The starting design is a nanobody (VHH) modelled against complement C1q-like protein 4 from oysters (Ostreidae). The target sequence may represent just one domain.

Starting design: EVQLVESGGGLVQPGGSLRLSCAASGGTSSFNIMGWFRQAPGKEREFVAAILISGGATAYADSVKGRFTISADNSKNTAYLQMNSLKPEDTAVYYCAKANDDFELDWGQGTLVTVSS

Target: MNALVNVSTRIGFTAGATSINTTWNSGTLVFPKVITNVGNGYNPSDGVFTAPRAGVYVFFVNVQGYNTQTIYVDIVLNGAIKVRTMANTYYDAGPNLAVLSLQRGDRVWIKHYSGQGYTTHSDSPITTFSGFLI

Folding the sequences together gives this model.
Amino acid sequence: MNALVNVSTRIGFTAGATSINTTWNSGTLVFPKVITNVGNGYNPSDGVFTAPRAGVYVFFVNVQGYNTQTIYVDIVLNGAIKVRTMANTYYDAGPNLAVLSLQRGDRVWIKHYSGQGYTTHSDSPITTFSGFLI
Amino acid sequence: EVQLVESGGGLVQPGGSLRLSCAASGGTSSFNIMGWFRQAPGKEREFVAAILISGGATAYADSVKGRFTISADNSKNTAYLQMNSLKPEDTAVYYCAKANDDFELDWGQGTLVTVSS
């Protein structure tokens, strides 16, 4: 229970990749399958979470390496790298998380650093990006 | 409803160690994240450490990095906080927390840690 005066304005999202993609390997990583998006901070068109409200947020990412390649990605805040994770070869998983103090309008996304990722399983995303206000 | 039971708090001298435990029961969550927060007298509750239970990924507040270690036993739904090299400024009530599917934290009742000479 929030001890705040605000209404139940929960903020949180989970999004994932929606297709098998052996070439997911550059730029801002867009997670187009919205599993949940309470507070509408996550934009599945560009892969960016924009904080609707100031506060302390948890963000986490899981990636999976493709075949003989590793994958490295960063959780970034306004372009600044905050944490990095990697997944080893042969479909290993690479989860990491960051706890970040944000102001309204701050932007958080997953940035490719190196390597090649495996983005989904046919029924459920393996590669995901999530966050919520604590 | 999730229930969180903390244990392991107490009085310890500076430089000493304590290990906190938090056992979670009830409820279900897609987010399997547990963590510790603390609240010193007259201050706001602050983040200490978090762990992604199934994957083992961790995050720490800067003030505790290198001294505190969060770990988990997924089979027991239990998170642990090993606190080494304790300082008087670590004195606080330590709360266990677990994220639920509504993106809220469920909280334990807290366990007091006092570090004084």
């Amino acid at each position: 229970m929030n001890a705040l005066v605000n209404v139940s304005t929960r903020i949180g999202f989970t999004a994932g990749a929606t297709s098998i993609n052996t070439t997911w390997n550059s730029g801002t990583l867009v997670f187009p399958k919205v599993i949940t998006n309470v507070g509408n901070g996550y934009n599945p068109s560009d892969g960016v979470f924009t904080a609707p409200r100031a506060g302390v947020y948890v963000f986490f990412v899981n990636v999976q390496g493709y075949n003989t390649q590793t994958i490295y990605v960063d959780i970034v805040l306004n372009g600044a790298i905050k944490v990095r994770t990697m997944a080893n070869t042969y479909y290993d998983a690479g989860p990491n998380l960051a706890v970040l103090s944000l102001q309204r309008g701050d932007r958080v996304w997953i940035k490719h650093y190196s390597g090649q990722g495996y983005t989904t399983h046919s029924d459920s995303p393996i590669t995901t990006f999530s966050g919520f206000l604590i | 409803e999730v229930q969180l039971v903390e244990s392991g708090g107490g009085l310890v001298q500076p430089g000493g160690s304590l290990r906190l435990s938090c056992a979670a029961s009830g409820g279900t969550s897609s987010f399997n994240i547990m963590g510790w927060f603390r609240q010193a007298p007259g201050k706001e509750r602050e983040f200490v450490a978090a762990i992604l239970i199934s994957g083992g990924a961790t995050a720490y507040a800067d003030s505790v990095k290198g001294r505190f270690t969060i770990s988990a036993d997924n089979s027991k739904n239990t998170a642990y906080l090993q606190m080494n090299s304790l300082k008087p400024e670590d004195t606080a009530v330590y709360y266990c927390a677990k994220a639920n599917d509504d993106f809220e934290l469920d909280w334990g009742q807290g366990t007091l840690v006092t570090v004084s000479s």

All binding outcomes here are computed from the interfaces of predicted structures, and nothing is measured. Numbering runs sequentially along each chain, without an antibody scheme.

The binder sits on a largely hydrophobic face of β-strands. Its CDR1 residues F31 and I33 rest on target F60, while in CDR2, L52 meets target P95 and A57 meets target N96 and L97. Framework residues F37 and F47 touch target I134 and V99, respectively.

In CDR3, A99 lies against target F132, L105 against target I134, and F103 across target G12, T36, V38 and F132. Target R10 forms a backbone hydrogen bond with binder D102 and a salt bridge with binder E104.

## Candidate 1: G55A+L105F

With G55A+L105F, computed binding goes down. In the starting design, binder G55 only grazes target P95, and binder L105 leans on target I134. Both edits add bulk, which may be hard to accommodate, but the candidate has no reliable pose to show which is responsible. The starting design remains the incumbent, the best so far.

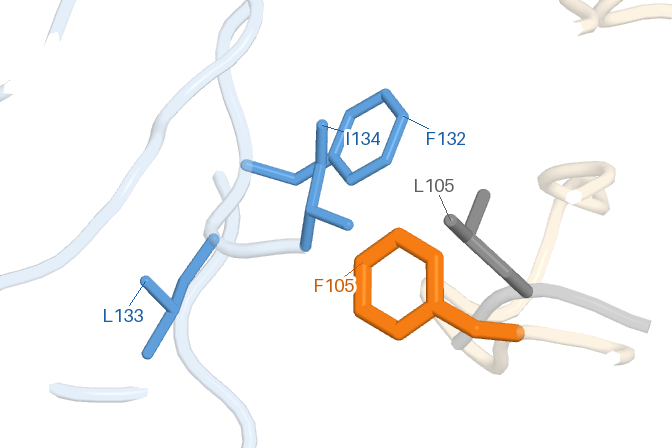
L105F is shown with target F132, L133 and I134, with the old side chain in gray, the new one in orange and target residues in blue. Here and below, any dashes link polar atoms that lie close in one sampled model; the discussion ignores those that don't recur across predictions.

## Candidate 2: A57M+D102Y

A57M+D102Y is predicted to impair binding. Methionine lengthens a small side chain beside target N96 and L97, and tyrosine removes a negative charge near target R10. Either crowding or lost attraction could matter, but the binder's placement is too uncertain to tell. Neither edit is kept.

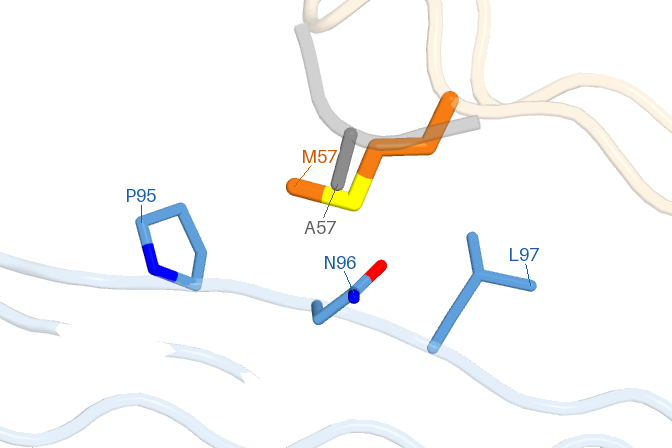
A57M appears beside target P95, N96 and L97.

## Candidate 3: I33F

The modelled interaction gets stronger with I33F. Where isoleucine touches target F60, phenylalanine lies against target V58 and F132. Its broad, nonpolar ring probably fills this hydrophobic patch better than the smaller, branched side chain. This candidate becomes the incumbent.

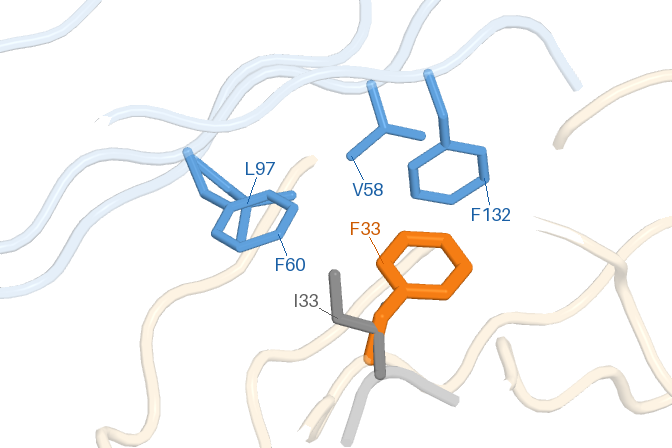
I33F is drawn among target V58, F60, L97 and F132.

## Candidate 4: G55S

Predicted affinity is higher with G55S. Glycine hardly reaches target P95, whereas serine settles against it. A small side chain seems to close a gap between CDR2 and the proline ring, and may also steady the loop. S55 is carried forward alongside F33.

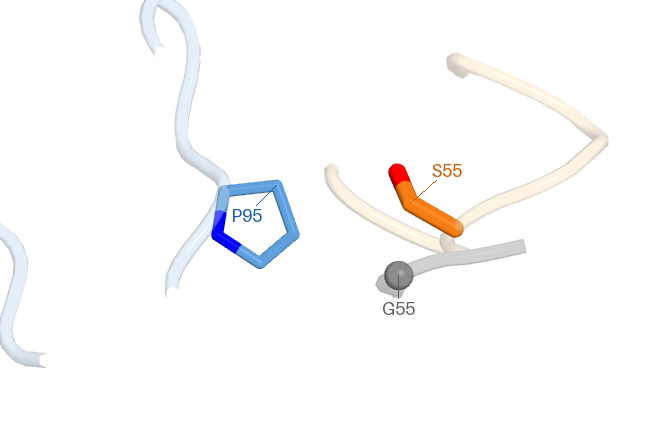
G55S is shown next to target P95.

## Candidate 5: A57R+A99E

A57R+A99E is predicted to bind far more weakly. The incumbent's A57 sits against target N96 and its A99 against target F132, while the candidate finds no dependable pose. Long, charged side chains plausibly cost too much room and hydration where methyl groups fit, though the two effects cannot be separated. Both alanines stay.

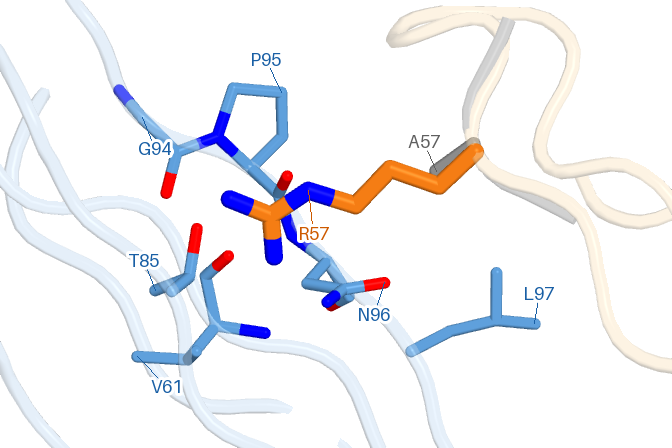
A57R, laid onto the earlier design's pose, is shown with target V61, T85, G94, P95, N96 and L97.

## Candidate 6: E104D+L105F

Computed binding goes down sharply with E104D+L105F. Aspartate keeps the charge of binder E104 but has less reach for the salt bridge to target R10, and phenylalanine adds bulk beside target I134. No trustworthy pose emerges. L105F now appears in two weaker candidates, which makes it suspect without isolating it. The incumbent stands.

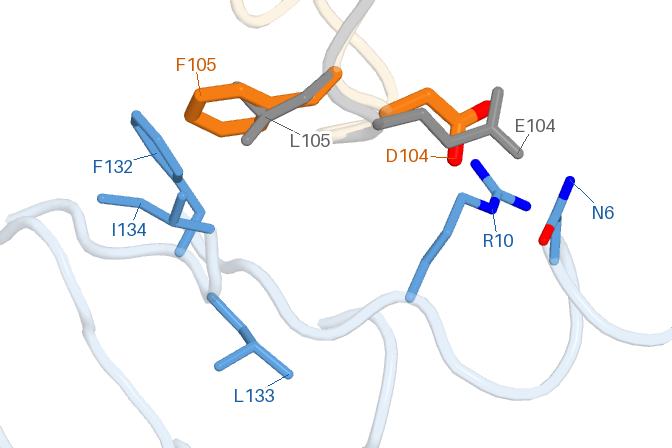
E104D+L105F is drawn with target N6, R10, F132, L133 and I134.

## Candidate 7: F31I+F33L

With F31I+F33L, the modelled interaction gets weaker. Binder I31 keeps the contact with target F60 and adds F132, and binder L33 still meets target V58 and F132. Binder D102 even gains a salt bridge to target R10. These contacts do not explain the decline, although removing both CDR1 rings may leave a looser fit. The pair is dropped.

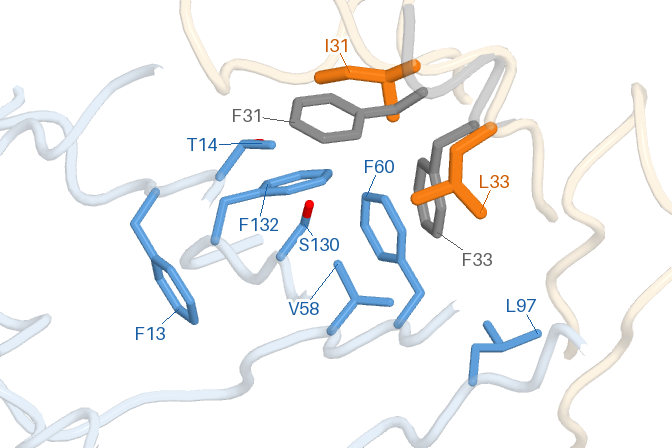
F31I+F33L appears with target F13, T14, V58, F60, L97, S130 and F132.

## Candidate 8: F31I+L105V

F31I+L105V is predicted to improve binding. Binder position 31 loses its contact with target F60 and has no consistent partner. Binder V105 touches target F132 as well as I134, and binder F33 now also reaches I134. The compact valine may let the binder nestle closer to the target's C-terminal end, but neither edit is tested alone. Both enter the incumbent.

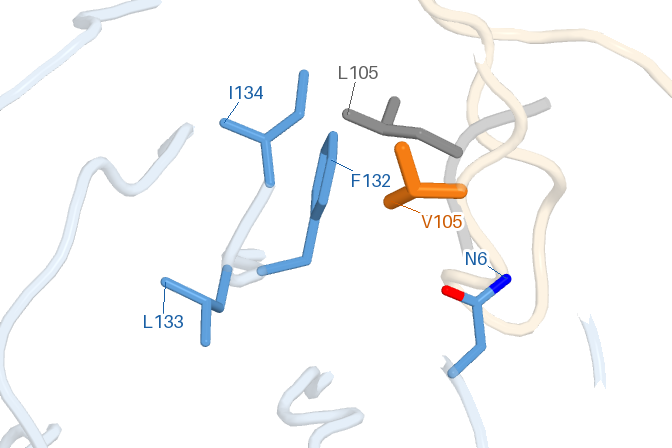
L105V is shown with target N6, F132, L133 and I134.

## Candidate 9: S55A

S55A leaves predicted affinity about the same. Alanine rests on target P95 just as serine does, suggesting that a small side chain is enough and the hydroxyl adds little. This also points toward L105F as the problem in candidate 1, although the background differs. The incumbent keeps S55.

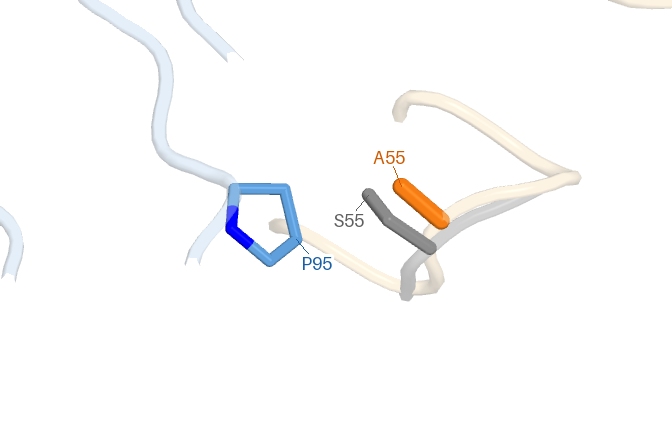
S55A is drawn beside target P95.

## Candidate 10: F33Y+V105E

Predicted affinity is much lower with F33Y+V105E. In the incumbent, F33 and V105 both cover target F132 and I134, with F33 also on target V58. The edits bring a hydroxyl and a negative charge to this nonpolar patch, where either could be costly to bury. The candidate cannot be placed reliably and is set aside.

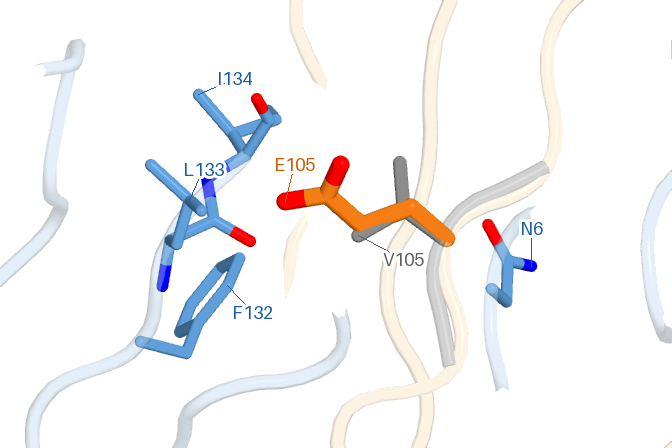
V105E, laid onto the earlier design's pose, appears with target N6, F132, L133 and I134.

## Candidate 11: F33M

F33M makes the modelled interaction far weaker. Methionine retains target V58 and F132 but trades I134 for F60, and binder V105 loses its contact with target F132. Hydrophobicity alone appears insufficient here: a flat, rigid ring may support the neighbouring contacts in a way that a flexible chain cannot. F33 stays.

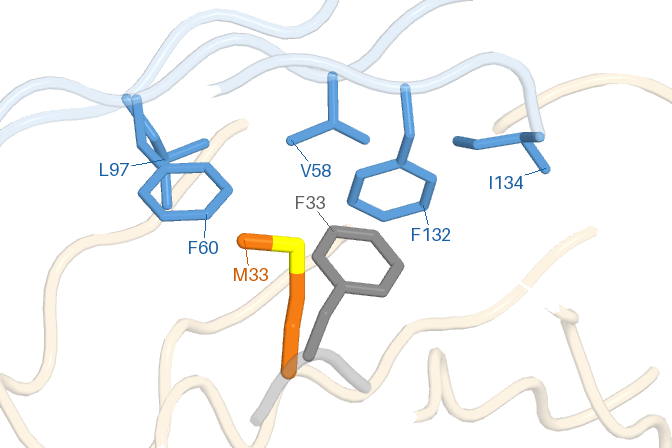
F33M is shown among target V58, F60, L97, F132 and I134.

## Candidate 12: A50M+A97I

With A50M+A97I, the nanobody is predicted to bind more weakly. Binder A50 only brushes target L97 and V99, and M50 does no more with target V58, V99 and I134. Binder I97 turns a glancing contact with target I134 into a firm one.

Elsewhere, binder F33 exchanges target I134 for F60, binder F37 gains target V56, and binder L52 loses target L97. The extra bulk seems to rearrange an interface that already fits. Neither edit is carried forward.

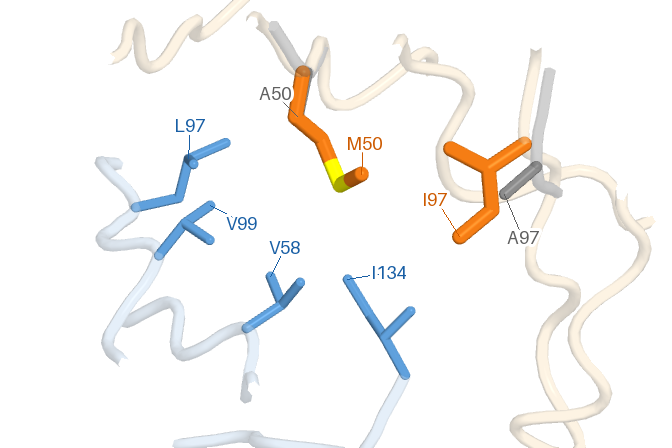
A50M+A97I is drawn with target V58, L97, V99 and I134.

## Candidate 13: F33Y

F33Y alone is predicted to impair binding severely. Phenylalanine fits against target V58, F132 and I134, but with tyrosine there is no credible pose. The only difference is a hydroxyl, which probably lacks room or a hydrogen-bond partner. This edit could by itself account for candidate 10, leaving the effect of V105E unresolved. The incumbent is unchanged.

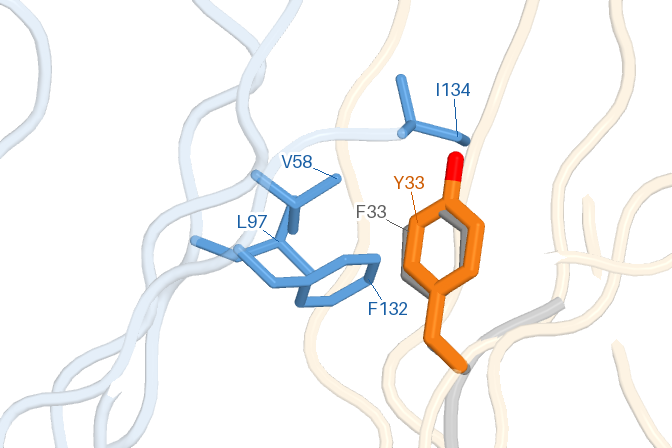
F33Y appears with target V58, L97, F132 and I134.

## Candidate 14: F33L+L52D

With F33L+L52D, computed binding goes down steeply. The first edit removes the ring facing target V58, F132 and I134. The second puts a carboxylate where binder L52 lies against target F60 and L97. Both plausibly disrupt hydrophobic packing, but the pose is uncertain and their shares are unknown. The pair is discarded.

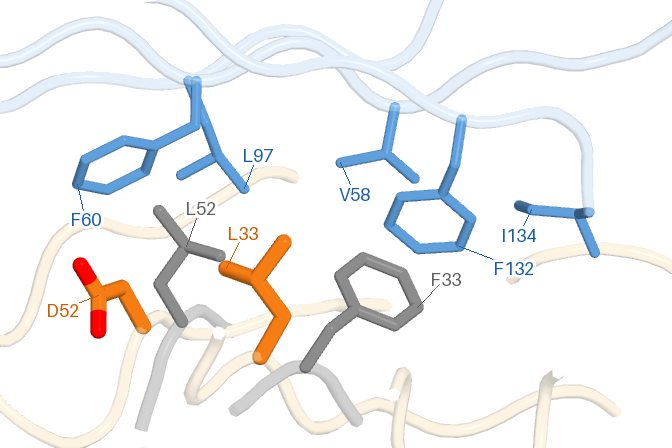
F33L+L52D is shown with target V58, F60, L97, F132 and I134.

## Candidate 15: I53L+N100G

Computed binding goes up with I53L+N100G. Neither binder position touches the target consistently, before or after, so direct contacts offer no explanation. Leucine might alter the shape of CDR2, or glycine might let CDR3 turn more easily. The edits enter the incumbent together.

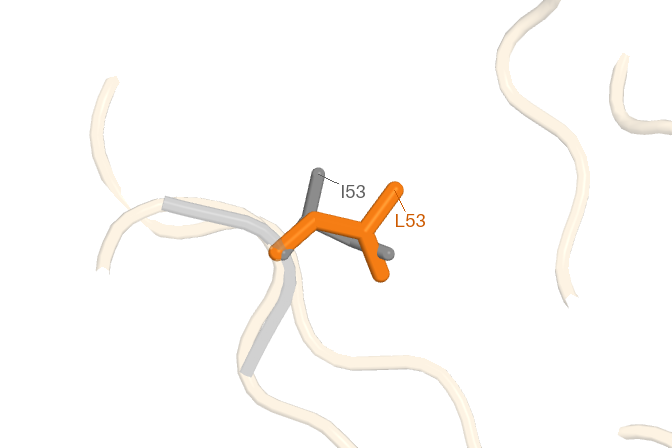
I53L is shown with no target residue close enough to draw.

## The resulting design

Candidate 15 is the best overall. It carries F31I+I33F+I53L+G55S+N100G+L105V and is predicted to bind far more tightly than the starting design, with a confidently modelled interface.

Final sequence: EVQLVESGGGLVQPGGSLRLSCAASGGTSSINFMGWFRQAPGKEREFVAAILLSSGATAYADSVKGRFTISADNSKNTAYLQMNSLKPEDTAVYYCAKAGDDFEVDWGQGTLVTVSS

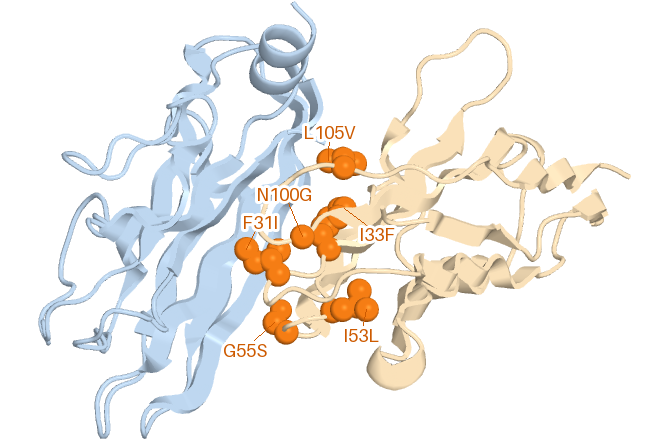
The whole final complex shows the target in pale blue and the binder in pale orange, with side chains that differ from the start as orange spheres.

## What this target wants

The predictions favor close nonpolar packing around target V58, F132 and I134. The clearest preference is phenylalanine at binder position 33, where isoleucine, methionine and tyrosine each fare worse in single-edit comparisons. At binder position 55, a small side chain, serine or alanine, suits target P95. Compact V105 is favored together with I31, and L53 together with G100, with individual credit unknown.

Mostly hydrophobic side chains carry the rest of the final interface. Binder I31 and L52 meet target F60, while binder F37 and W107 meet target I134, and binder F47 meets target V99. The binder's small A57, A59 and A99 fit against target N96, L97 and F132, respectively. Binder F103 spans target G12, F13, T36 and F132, and binder D102 keeps its backbone hydrogen bond with target R10. Several of these positions are never varied, so their importance is inferred from the pose.

The predictions argue against losing the ring at binder position 33 or adding a hydroxyl to it. Less certainly, because the evidence comes from paired edits, they disfavor charge at binder positions 52, 57 and 99, and extra bulk at 50, 57, 97 and 105.